# Nanobody mutants against a Ferrovibrio response regulator

The target is a response regulator from Ferrovibrio.

Target sequence: MPHTHMMMLAAQQPPKAAVVLVVEDDDLVRLMTVDYLESCGYLVLEADNAAKARAWFERQAIDLMFTDVQMPGDMDGIALAEWARANHPTVPVIVTSGVASELARYAAGLMMAKPYDLDAVHARIQAALGKRILPSG

Starting nanobody, numbered sequentially along the chain: QVQLAETGGGLVQPGGARTLSCAASESNLRILLMGWYRQAPGKPRELVAEIYSNGKIKYGDSLKGRFTISRDNAANTVNLQMNNLAPEDTALYYCNAISYRGSEQYDYWGQGTQVTVSS

Co-folded model of the target and the binder:
């Protein structure tokens, strides 16, 4: 009986949490970052290497990737960020490293030097997510 | 204020089995991992097993296969099932937990529970 009414109610879905992918090989650092960002209201995906990170892009939409540079496997975090720029250009990527030469290698993107405050990570993500898919600036 | 309460230690015959349990006393902790270390007399403390909040498990190199770790996240409890115990497993077994607040990690240790494998 209320079939049309039920269909109209489905059109007013609540806003979804932004999906953030955290890529970090250190288990404690990764889990601390994931737990903190979940407490901020994000839906957080995790990967401990670039291959797992790329697999997430195939499985679902991702609003932002936050990746460390130093990782074992086929790609470091800079190579992963460049892959994402080429294959998913609307997804902002923040790259973090404690090594100045690594940060200098990623001149074209958003980066954060270690050590960083988790509140600063949250603020940086908010700023990056505030941009439209077609950036105005 | 975190306290870790270990139970399950005691005397066991060679080839026997034991389950150690550890519970964290504080309910509002953000615990990233829980685990077990052991220390035999005159030896350094060594990793036995640890389990992360996402379910990832790491075992000490020589202990894999005989020991199994599991975690109840809702109760902040970790268990160590030890099978086929031998005299070299005699040690004081410590519960360990790592939590965080802000951007800092905090390391907690229990008082230890003795496991003695008699010949």

All structures and binding effects described here are computed, not measured.

## CDR1 and CDR3 near target D35

The mutant R30->D/Y100->H is predicted to bind more weakly than the starting design. Binder R30 originally forms a salt bridge with target D35, while binder Y100 lies against target M32, D35 and Y36 and hydrogen-bonds to D35 and the Y36 backbone. The mutant cannot be placed reliably on the target. Aspartate would plausibly repel D35, and histidine offers less reach and surface than tyrosine, but the two effects are not separated.

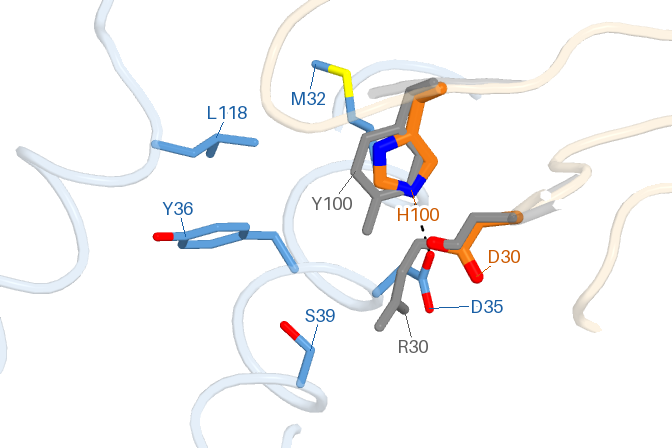
Binder mutations R30->D and Y100->H near target M32, D35 and Y36, with old side chains in gray, new ones in orange and target residues in blue. These views use one predicted model apiece and draw its polar contacts as dashes; the text counts only contacts that most of the models share.

## CDR2 and its neighbors around target L28 and L31

L32->F/Y52->H/N54->A gives a large predicted loss. In the starting design, binder L32 contacts target L28, L31 and M32, binder Y52 covers target D27, L28 and L31, and binder N54 rests on L31. No dependable pose emerges for the mutant. Adding bulk at one position while removing it at the others may spoil the fit to this mostly nonpolar patch.

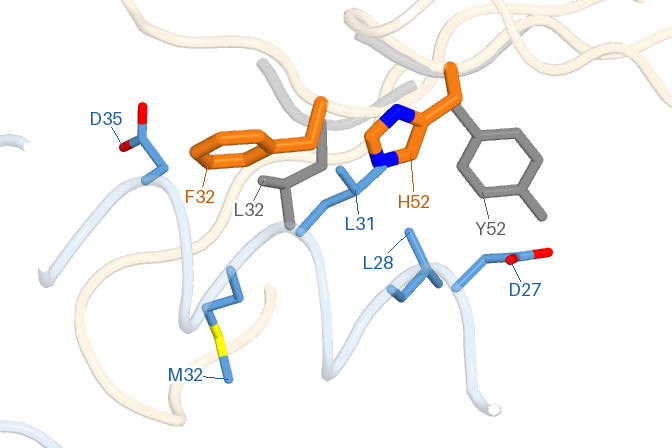
L32->F and Y52->H, laid onto the earlier design's pose, near target D27, L28, L31 and M32.

With Y52->H/G102->V, predicted binding is weaker. Binder Y52 again gives way to a smaller, more polar ring, and G102, which only grazes target L118, gains a branched side chain. The binding mode becomes uncertain. Poorer coverage of the target leucines or a less flexible CDR3 could each be responsible.

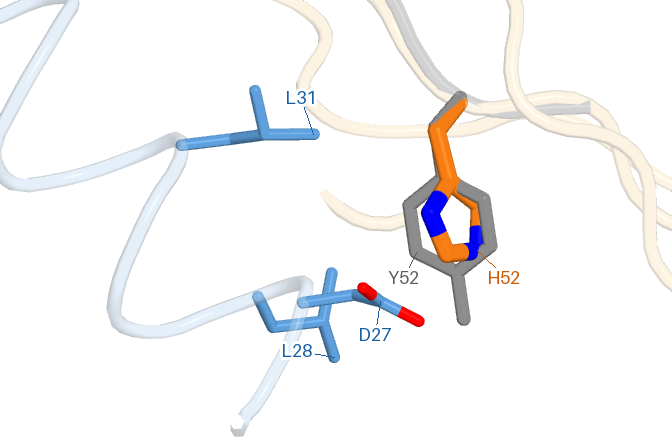
Y52->H, laid onto the earlier design's pose, beside target D27, L28 and L31.

N54->E/G102->M is predicted to impair binding greatly. The neutral binder N54, which touches target L31, becomes an acid near target E46, and the glycine near target L118 becomes a long methionine. Charge repulsion and crowding are possible causes, though the mutant's placement is too uncertain to confirm either.

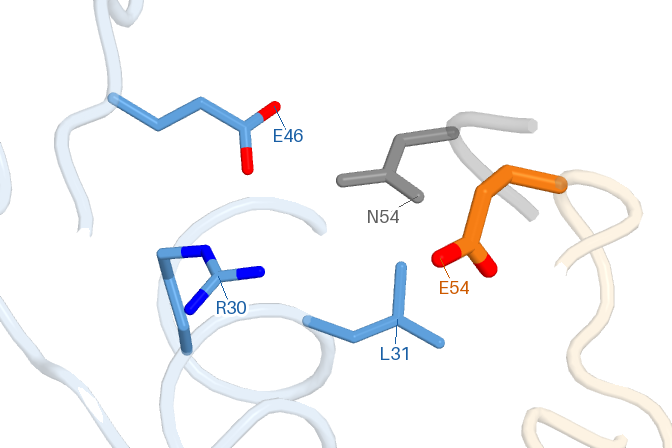
N54->E near target R30, L31 and E46.

Predicted binding is also much weaker for N54->F/I98->L. Binder N54 and I98 originally sit against target L31 and L28, respectively, and the replacements yield no trustworthy pose. Both new residues are hydrophobic, so nonpolar character alone appears insufficient here, and shape probably matters too.

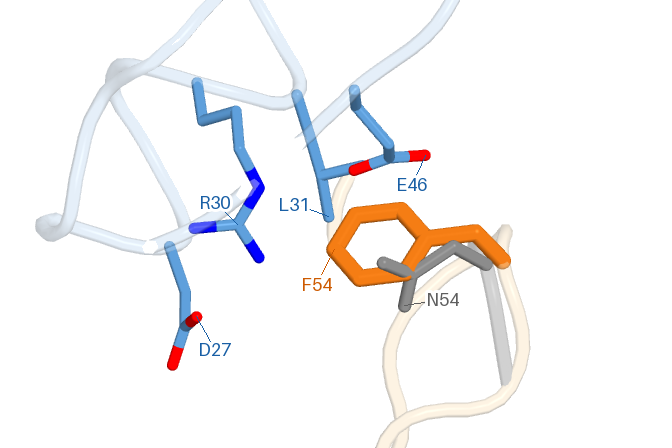
N54->F, laid onto the earlier design's pose, near target D27, R30, L31 and E46.

## CDR3 and CDR1 along target L28 to D35

I98->V/E104->K produces a predicted gain and becomes the current lead. Binder V98 keeps the contact that isoleucine made with target L28, and position 104 has no persistent target contact before or after. The contacts therefore do not explain the gain. Replacing an acid with a base might suit this aspartate-rich surface, but neither mutation is tested alone.

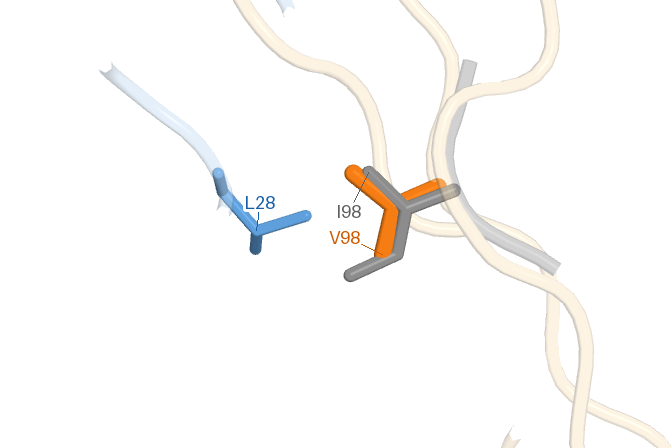
I98->V beside target L28.

R30->K is predicted to bind more weakly than the current lead. Binder K30 preserves the salt bridge with target D35 and also lies against that residue, but binder Y100 loses its hydrogen bond to the target Y36 backbone. In this background, a swap that conserves charge seems to disturb a neighboring loop.

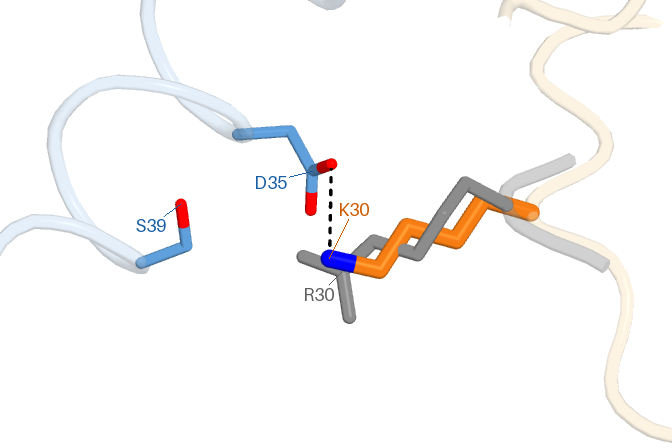
R30->K near target D35 and S39.

Q105->E brings a large predicted loss. Binder Q105 rests on target M32, whereas the glutamate mutant has no well-defined pose. The side chains are similar in shape, which suggests that a negative charge is poorly tolerated against this nonpolar part of an acidic surface.

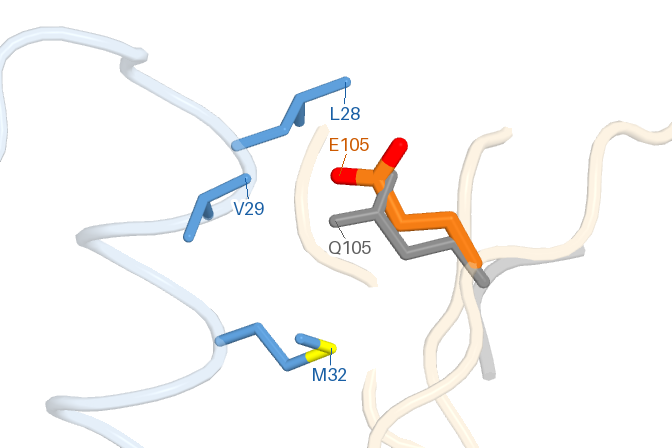
Q105->E, laid onto the earlier design's pose, near target L28, V29 and M32.

## CDR3 at target L118, with CDR1 and CDR2 positions

For L33->I/S53->T/S103->T, predicted binding is much weaker. In the current lead, binder L33 contacts target L28, S53 just brushes target L31, and S103 hydrogen-bonds to the target L118 backbone. The mutant does not settle into a reliable arrangement. Each replacement branches next to the backbone, which could restrict loop shapes despite the conserved chemistry.

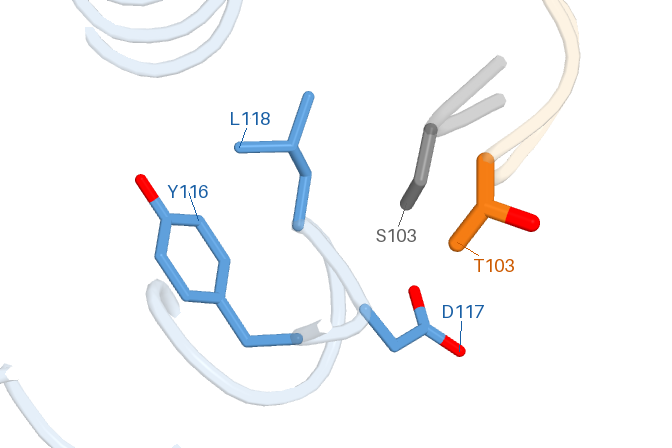
S103->T near target Y116, D117 and L118.

L33->I/G102->A/S103->R is predicted to impair binding severely. Besides altering the binder's contact with target L28, it enlarges the small residues facing target L118, including the serine that bonds to its backbone. The resulting pose is uncertain. Arginine might be expected to suit nearby target D117, but any such benefit fails to show in this combination.

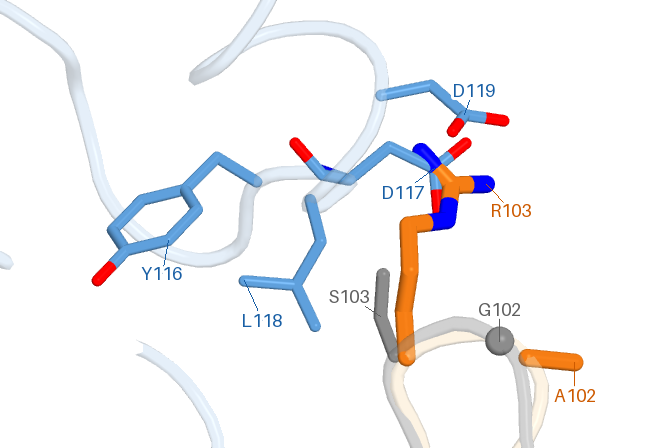
G102->A and S103->R, laid onto the earlier design's pose, near target Y116, D117, L118 and D119.

## Binder positions facing target D27, L28 and M32

Q105->L is predicted to bind much more weakly than the current lead. Leucine looks like a reasonable replacement for the glutamine lying on target M32, yet no credible pose is found. The original contact does not account for this result.

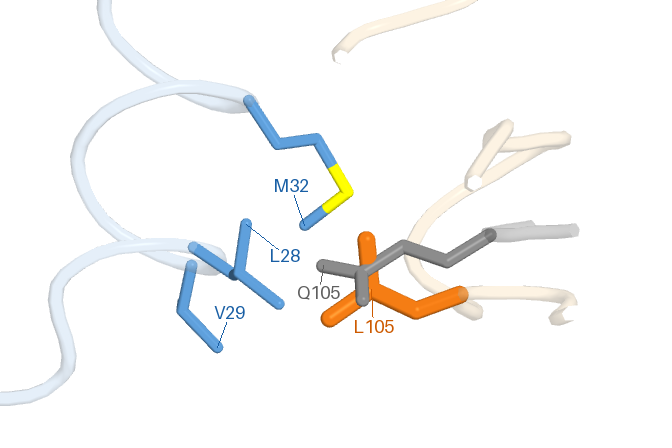
Q105->L near target L28, V29 and M32.

A large predicted loss also follows Y52->Q/K56->R/S103->T. The binder gives up the ring covering target D27, L28 and L31 and alters the serine bonded to the target L118 backbone. Binder K56 forms a salt bridge with target D27 but lies close to the positive target R30, where a bulkier arginine could be awkward. With no reliable placement for the mutant, these possibilities remain unresolved.

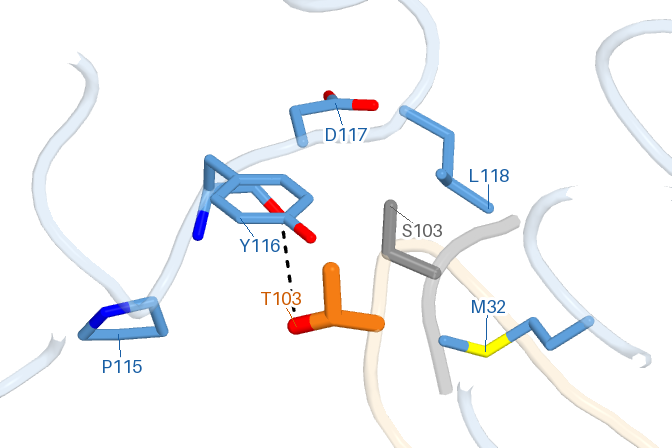
S103->T near target M32, Y116, D117 and L118.

L33->S makes predicted binding much weaker. Binder L33 lies against target L28, and the serine mutant lacks a convincing pose. A likely reading is that the small polar residue leaves L28 less well covered, with nothing in this background to compensate.

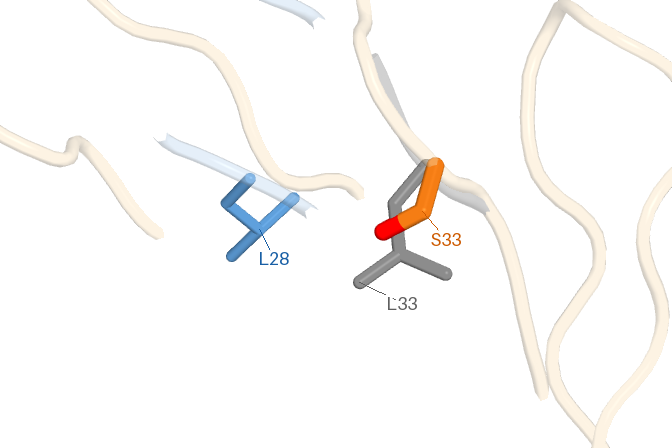
L33->S, laid onto the earlier design's pose, beside target L28.

R30->K/L33->S/Q105->L is predicted to bind more tightly and becomes the current lead, although each mutation alone gives a predicted loss. Binder K30 touches target D35 without the former salt bridge. Binder S33 hardly reaches target L28, and binder L32 loses contact with it, but binder L105 now spans both L28 and M32. One inference is that shrinking residue 33 makes room for L105, which in turn takes over coverage of L28. That pair is not tested without K30, so the credit belongs to the whole combination.

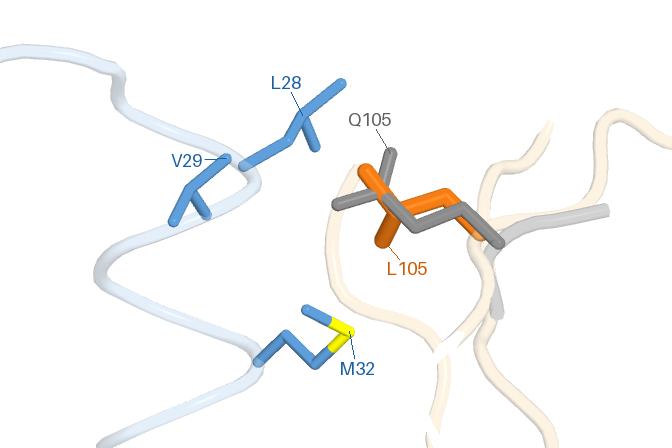
Q105->L in the triple mutant, near target L28, V29 and M32.

## CDR3 position 101

R101->S is predicted to improve binding over the current lead and is retained. Neither the binder's arginine nor its replacement makes a lasting contact with the target, so contacts at this position offer no explanation. An indirect effect on CDR3 conformation is possible.

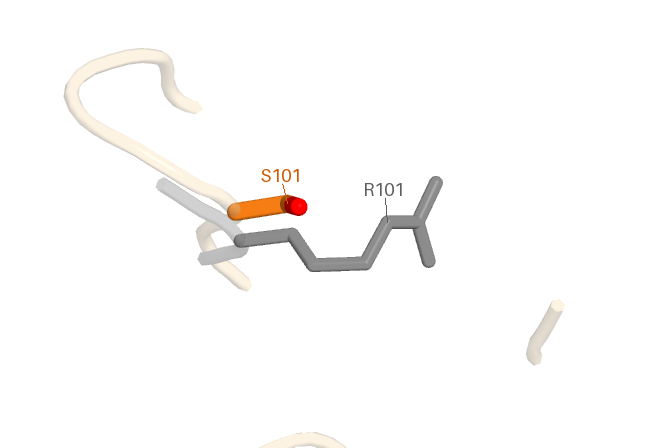
R101->S, with no target residue close enough to be drawn.

## The resulting complex

The best design overall carries R30->K/L33->S/I98->V/R101->S/E104->K/Q105->L. Its predicted binding is much stronger than that of the starting nanobody, and its interface is modelled with moderate confidence.

Final sequence: QVQLAETGGGLVQPGGARTLSCAASESNLKILSMGWYRQAPGKPRELVAEIYSNGKIKYGDSLKGRFTISRDNAANTVNLQMNNLAPEDTALYYCNAVSYSGSKLYDYWGQGTQVTVSS

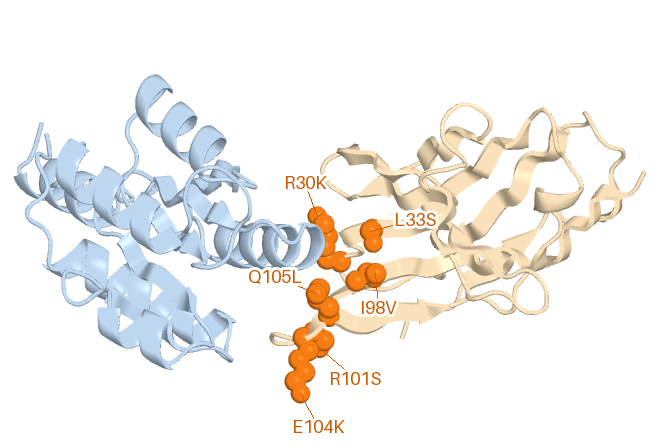
The whole final complex, with the target in pale blue, the binder in pale orange and side chains that differ from the start as orange spheres.

## What the predictions favor

The predictions favor close nonpolar coverage of target L28, L31 and M32, supplied by binder L32, the aromatic Y52, V98 and L105. Leucine at 105 is favored only in the company of S33 and K30, so these residues are best kept as a set.

Around that patch, positive side chains meet the target's acids. In the final model, binder K30 forms a salt bridge with target D35, and binder K56 and K58 pair with target D27. The neutral binder N54 touches target L31 and hydrogen-bonds to target E46. Binder Y100 covers target M32, D35 and L118 while hydrogen-bonding to D35, and the small binder S103 bonds to the L118 backbone.

The clearest change to avoid is glutamate at binder position 105, along with K30, S33 or L105 introduced alone. Acids at binder positions 30 and 54, replacement of Y52 or Y100, and larger residues at 102 and 103 also accompany predicted losses, although only in mutants carrying other mutations.